# A nanobody against the active-site face of thioredoxin

The target was thioredoxin from Candidatus Hepatoplasma crinochetorum: MVNEFDENKLKKIIGEKKIIIIDFFATWCGPCQMFGPVFEKFSTEYEKKEIIFAKVDVDKYTDFSADQGVTSIPTIVAYKDGKEFLRFTGFRSLENLKKDFKTLL

The starting nanobody was: QVQLVESGGGLVQAGGSLRLSCAASGRTDNISKMGWFRQAPGKEREFVAVVEVESGRTDYAHSVKGRFTISRDNAKNTVYLQMNSLKPEDTAVYYCAVLQRLTEYADRLYWGQGTQVTVSS

Folding the sequences together gives this model.
């Protein structure tokens, strides 16, 4: 399940020992709309793990997104213990998502 | 890089009109969409209107439909927002935004610095 948290909640979760994977998107961005359903399906493959999946609308949370270095969309950033360990930009198939994360989760 | 400069904001009485402009300059090839967003104090930035460059298709937030019109001047890379029948709840900083296609799978998002619109009762 992909969660939509406010900025304060996101900052708190990023600092925790769990893994959080964030899809930075905008509703008017075509590639983002194509990617959203793929990311949702990816999240269901890990529903039995202590992994938090989230999405952030960069139009609503402009400063937070900029602070994370996001200028192109969609962008995926994954964090553990407050540290980013994976980042990529652009649509990815479910298979490529699984490949990108296979040994990290 | 795309630079965006908004103009046309100001103070207006309820029921009045304003026209905002946003000029895009720099590397303006492959701009796919141009739009307007707004942010009132203490609120999240919200969508107002968008125009798709190739098709000319427009879309609007429900709260502004019938009152606001987005249009574009292709020759000048300029997008406009005609705001009629203004209400106090339209008071906000209005931001121009542009999506530039980087690849078929990713867009670059640019923001203007914003222009204040204040609607007094």
């Amino acid at each position: 399940m992909v969660n939509e948290f406010d900025e304060n909640k996101l900052k708190k979760i990023i600092g925790e020992k769990k893994i959080i994977i964030i899809d930075f998107f905008a509703t008017w961005c075509g590639p983002c709309q194509m990617f959203g359903p793929v990311f949702e399906k990816f999240s269901t493959e890990y529903e039995k793990k202590e992994i938090i999946f989230a999405k952030v609308d960069v139009d609503k949370y402009t400063d937070f997104s900029a602070d994370q270095g996001v200028t192109s969309i969609p962008t995926i950033v994954a964090y553990k213990d407050g540290k980013e360990f994976l980042r990529f930009t652009g649509f990815r198939s479910l298979e490529n998502l699984k490949k990108d994360f296979k040994t990290l989760l | 890089q795309v630079q965006l400069v908004e103009s046309g904001g100001g103070l207006v009485q309820a029921g009045g009109s304003l026209r905002l402009s946003c000029a895009a300059s720099g590397r303006t090839d492959n701009i796919s969409k141009m739009g307007w967003f707004r942010q009132a104090p203490g609120k999240e930035r919200e969508f107002v209107a968008v125009v798709e460059v190739e098709s000319g298709r427009t879309d609007y937030a429900h709260s502004v439909k019938g009152r606001f019109t987005i249009s574009r001047d292709n020759a000048k890379n300029t997008v406009y927002l005609q705001m009629n029948s203004l209400k106090p709840e339209d008071t906000a900083v209005y931001y121009c935004a542009v999506l530039q296609r980087l690849t078929e799978y990713a867009d670059r998002l640019y923001w203007g610095q914003g222009t204040q619109v204040t609607v007094s009762s």

Residues are numbered sequentially along each chain, not by an antibody scheme. All structures and changes in binding described here were computed, and none was measured.

The site consisted mostly of target loops: W28, C29 and P31 of the active-site motif, the stretch from D59 to T62, and the segments around I73 and F91. The nanobody surrounded target W28 with K33, F37, V50, A97, L99 and L109. Its CDR3 made main-chain hydrogen bonds to target T71, I73 and F91, while its framework met D59 to T62.

## The F91 edge and the pocket around W28

The first candidate was Y105M, at a CDR3 tyrosine that lay against target F91 and shared a backbone hydrogen bond with it. The change was predicted to be tolerated but no improvement, so the starting design remained the running best. Methionine kept both interactions and reached target M34, while binder R108 lost contact with target T71. The gain and loss may have cancelled.

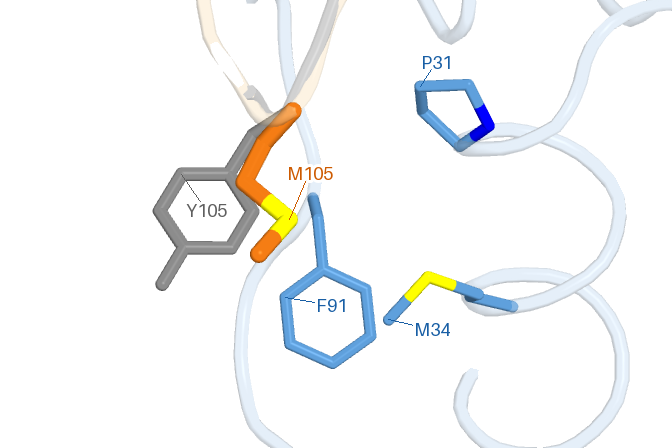
Y105M beside target P31, M34 and F91, with the old side chain gray, the new one orange and target residues blue. Each close-up shows one of several predicted models, with close polar atoms joined by dashes; a bond that most other predictions lack is treated as absent in the text.

G35L added a side chain to a CDR1 glycine that only grazed target W28. It was predicted to destabilize the complex severely, and no reliable binding arrangement emerged. Leucine probably took up space needed by the tryptophan or the binder residues around it.

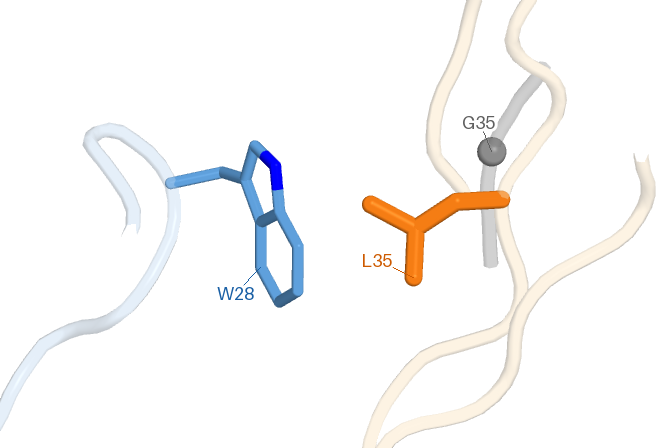
G35L next to target W28.

In CDR3, L109E replaced a leucine that rested on target W28 and bonded through its backbone to T71. This was predicted to be highly damaging. The nanobody could not be placed with confidence, plausibly because a carboxylate is costly to bury beside an indole ring.

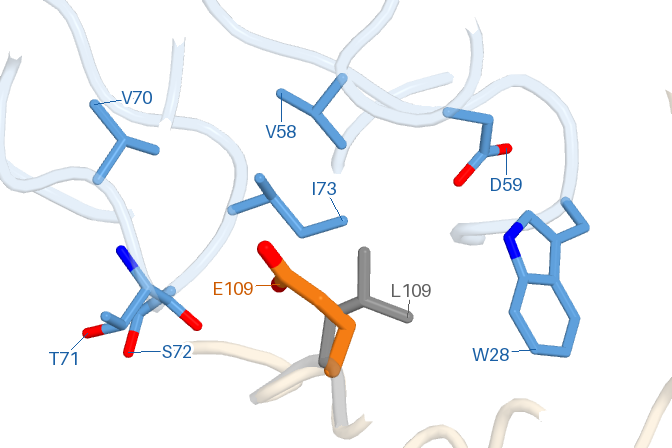
L109E laid onto the earlier pose, near target W28, D59, T71 and I73.

V98I+L99F enlarged adjacent CDR3 residues: V98 scarcely reached target W28, whereas L99 pressed against W28 and C29. The pair was predicted to destabilize the complex greatly and gave no dependable pose. Crowding by the phenyl ring seemed possible, although neither change was tested alone.

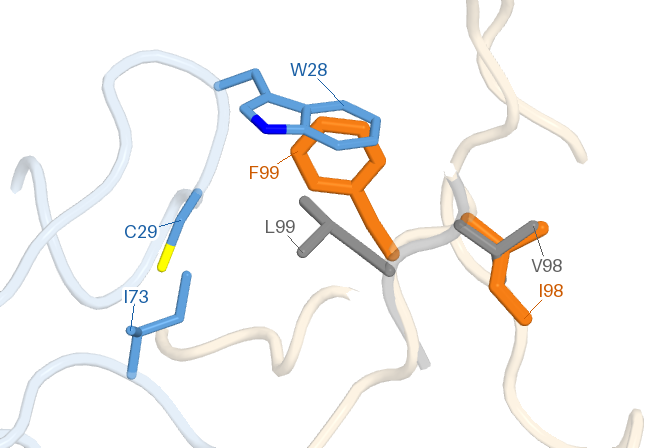
V98I+L99F superimposed on the earlier pose, with target W28, C29 and I73.

L99F+Y105S altered the same leucine on target W28 and C29, along with the tyrosine on F91. Severe damage was predicted, and the binding geometry was uncertain. Serine would offer F91 little surface, which may have compounded a poor fit at binder position 99.

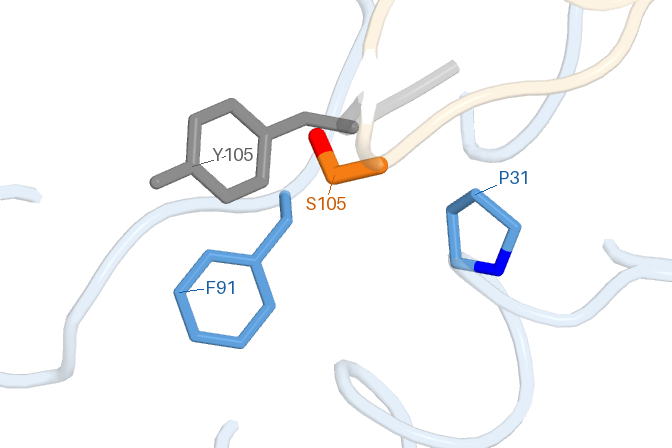
Y105S laid onto the earlier pose, beside target P31 and F91.

L99F+L109I changed both CDR3 leucines that touched target W28. It too was predicted to be very damaging, with no trustworthy placement. Every candidate containing L99F shared this result, which cast suspicion on the ring without isolating it; here the branching of isoleucine could also have mattered.

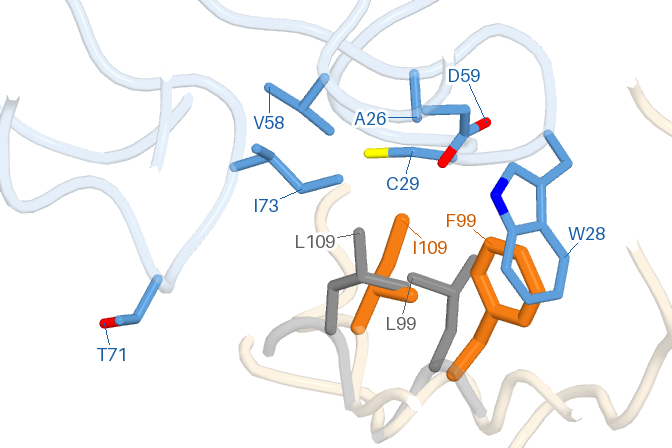
L99F+L109I overlaid on the earlier pose, with target W28, C29, T71 and I73.

A97I enlarged a CDR3 alanine in contact with target W28. It was predicted to destabilize the complex, leaving the running best unchanged. Isoleucine still met W28, and binder Y105 gained target M34, but binder E44 lost its hydrogen bond to target Y61 and binder D107 left target C29. The added bulk may have nudged the whole interface.

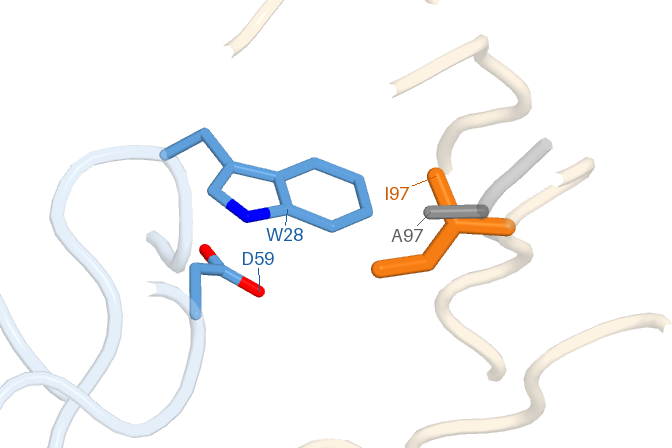
A97I near target W28 and D59.

## CDR3 along P31 and the T71–I73 loop

T103D+D107E made two changes in CDR3. T103 had no consistent target partner, while D107 lay against target C29 and P31 and paired its backbone with I73. The combination was predicted to be advantageous and became the running best. E107 kept the P31 and I73 interactions, gave up C29 and hydrogen-bonded to the backbone of target G30. Glutamate's longer reach was a plausible explanation, but D103, still without a steady contact, could have helped indirectly.

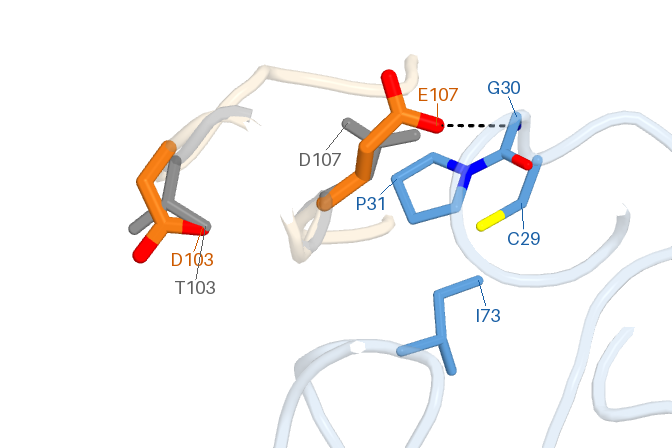
T103D+D107E with target C29, G30, P31 and I73.

On that background, G35F+L102F put rings at two lightly engaged positions, CDR1 G35 near target W28 and CDR3 L102 near S72. The candidate was predicted to be strongly destabilizing and had no convincing pose. Together with G35L, it suggested little room at binder position 35, though L102F may have contributed.

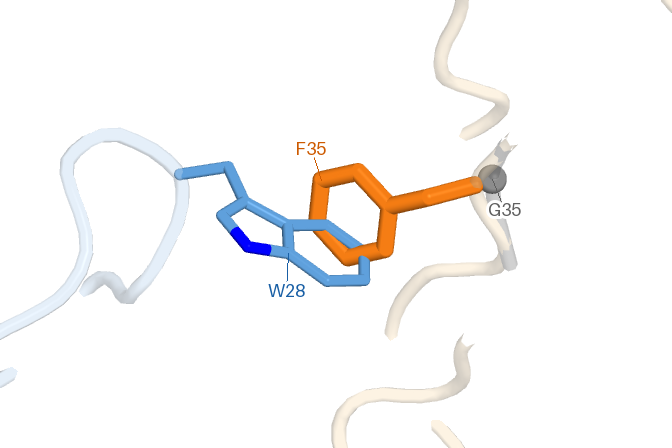
G35F placed on the earlier pose, next to target W28.

R108N shortened a CDR3 arginine that by now only brushed target T71 and S72. The change was predicted to be damaging. The nanobody adopted a different pose, with N108 just reaching target K41. Arginine may have supported the loop's shape, since its sparse contacts did not explain the shift.

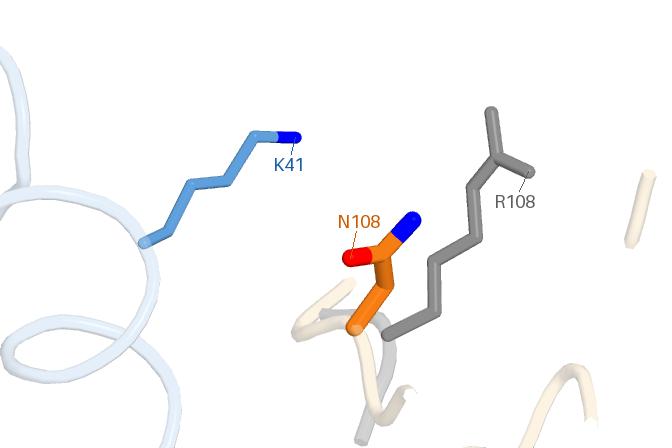
R108N near target K41, with the old binder laid onto the new pose.

E107V removed the CDR3 glutamate that touched target P31 and hydrogen-bonded to G30 and I73. Valine was predicted to stabilize the complex, and it joined D103 in a new running best. The G30 bond disappeared, but V107 nestled against target C29, P31 and I73 and kept the backbone bond to I73. This largely nonpolar patch apparently suited a compact hydrophobic group better than an acid that must shed water.

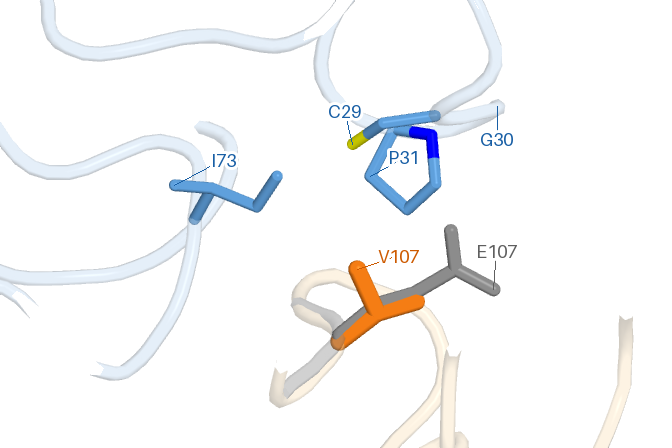
E107V among target C29, G30, P31 and I73.

A106R+R108P changed the residues flanking that valine. A106 skimmed target P31, I73, P74, T89 and G90, and R108 lightly touched T71 and S72. A large destabilization was predicted. R106 settled on target T89, P108 stayed marginal, and binder R101 gained target P31. These contacts did not explain the loss; proline may have strained the loop, or arginine may have fitted poorly in alanine's niche.

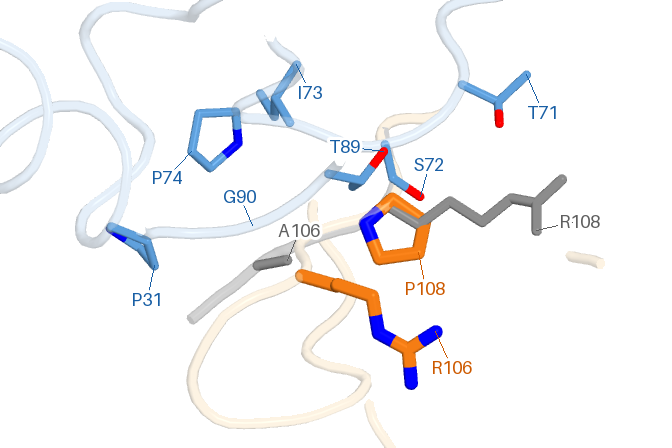
A106R+R108P with target P31, T71, S72 and T89.

L102F+R108K involved two CDR3 residues at the fringe of target S72, with R108 also close to T71. The pair was predicted to be damaging. Although K108 leaned on S72, binder L109 lost its backbone bond to target T71 and framework W111 parted from target T62. Those losses probably outweighed the local gain.

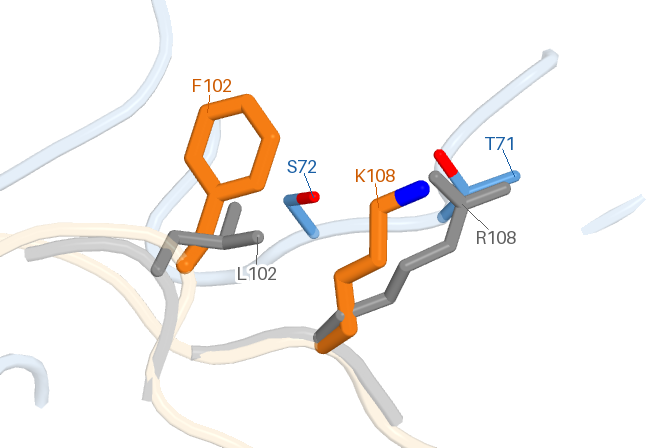
L102F+R108K beside target T71 and S72.

## The G90–F91 surface and the active-site loop

V98I+Y105F altered the valine at the margin of target W28 and the tyrosine that now covered G90 and F91. It was predicted to be tolerated, with essentially unchanged binding, and was not carried forward. F105 kept the packing and the F91 backbone bond, I98 remained peripheral, and binder W111 lost target T62. The tyrosine hydroxyl thus looked dispensable, and V98I an unlikely sole cause of the V98I+L99F result.

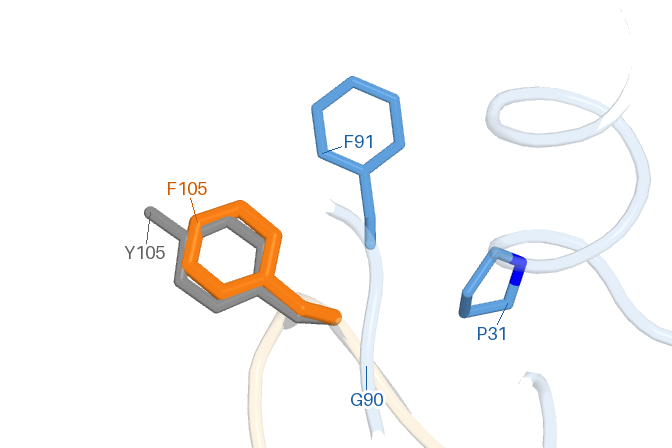
Y105F with target P31, G90 and F91.

L102Y+Y105W enlarged both the leucine near target S72 and the tyrosine on G90 and F91. This was predicted to destabilize the complex. W105 preserved the tyrosine's interactions, and binder Y102 and R108 closed onto target S72, but the bond from binder L109 to target T71 was lost. As with L102F+R108K, closer packing at S72 may have come at the expense of backbone pairing.

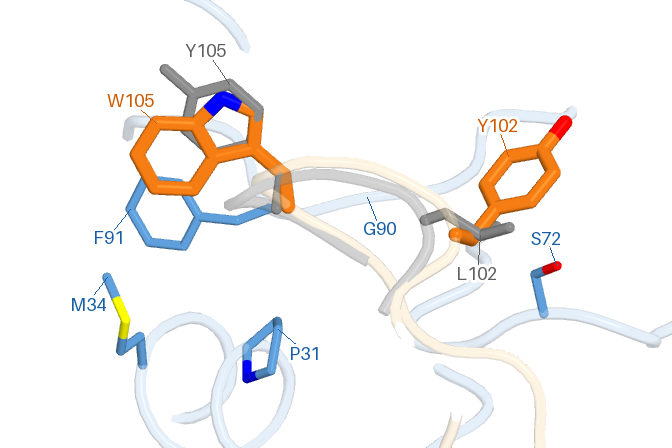
L102Y+Y105W near target S72, G90 and F91.

L99M substituted a flexible, unbranched side chain for the CDR3 leucine on target W28 and C29. The swap was predicted to be damaging. Methionine touched the same residues, yet binder L109 again lost its bond to target T71. Leucine's particular shape perhaps helped hold CDR3 in register.

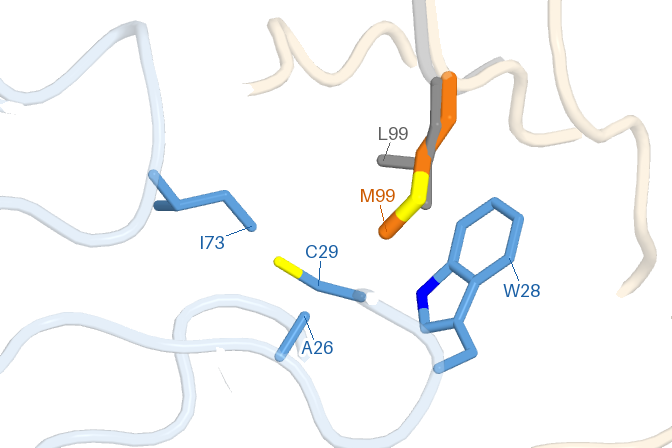
L99M beside target A26, W28, C29 and I73.

A97M+A106K lengthened two CDR3 alanines, one against target W28 and the other loosely enclosed by P31, I73, P74, T89 and G90. The candidate was predicted to destabilize the complex sharply, and no reliable structure resulted. Both positions may have been short of space, as earlier enlargements suggested, but their effects could not be separated.

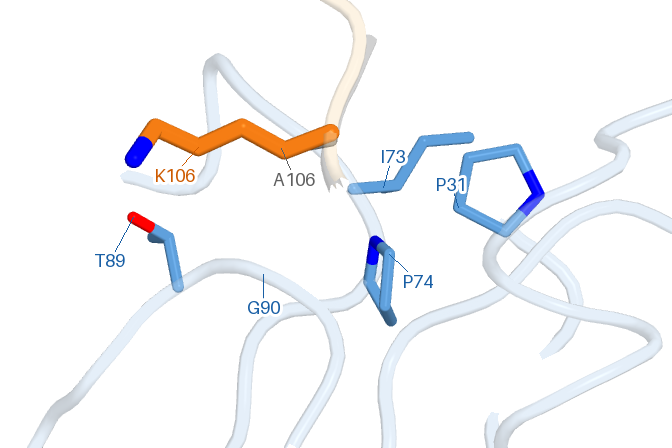
A106K laid onto the earlier pose, among target P31, I73, P74, T89 and G90.

Y105F+V107Q changed the tyrosine on target G90 and F91 and the valine on C29, P31 and I73. It was predicted to be damaging. F105 retained its contacts, whereas Q107 kept the backbone bond to I73 but packed only against P31. Because Y105F had been tolerated in another pairing, lost nonpolar packing at position 107 was the likelier cause.

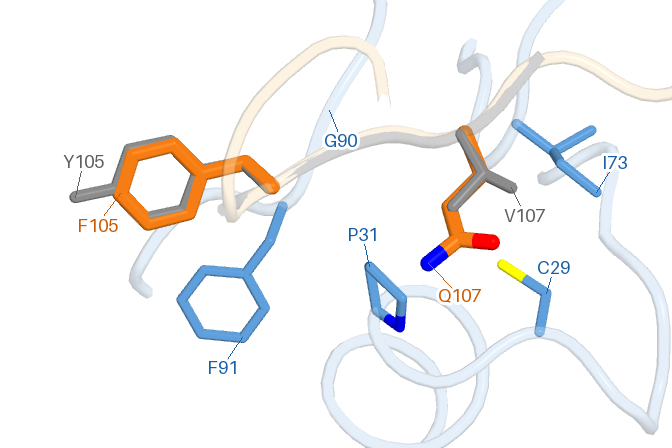
Y105F+V107Q with target C29, P31, I73, G90 and F91.

## The whole interface

The best design overall carried T103D+D107V relative to the start. It was predicted to form a far more stable complex, with a confidently modelled interface.

Its sequence was: QVQLVESGGGLVQAGGSLRLSCAASGRTDNISKMGWFRQAPGKEREFVAVVEVESGRTDYAHSVKGRFTISRDNAKNTVYLQMNSLKPEDTAVYYCAVLQRLDEYAVRLYWGQGTQVTVSS

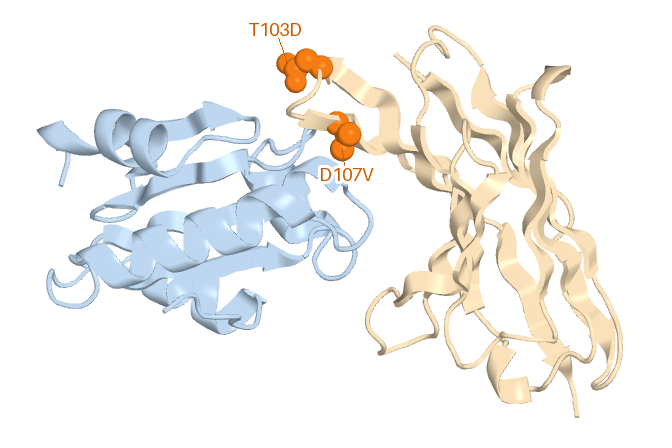
The final complex, with the target pale blue, the binder pale orange and the side chains changed by T103D+D107V as orange spheres.

The predictions favored a close-fitting pocket for target W28, built from binder K33, F37, V50, A97 and L99, with K33 also bonding to the tryptophan's backbone. They favored keeping glycine at 35, alanine at 97 and leucine at 99 and 109. Alongside, framework E44 and W111 engaged target D59 to T62.

In CDR3, the preferred arrangement paired the backbones of binder 105, 107 and 109 with target F91, I73 and T71, respectively. Position 107 did best with compact, nonpolar valine, while 105 accepted tyrosine, phenylalanine or methionine. Alanine at 106 and arginine at 108 were best retained, and the contribution of D103 remained unresolved. The predictions argued against extra bulk around target W28, an acid at binder 109, and added contact with target S72 at the cost of the T71 hydrogen bond.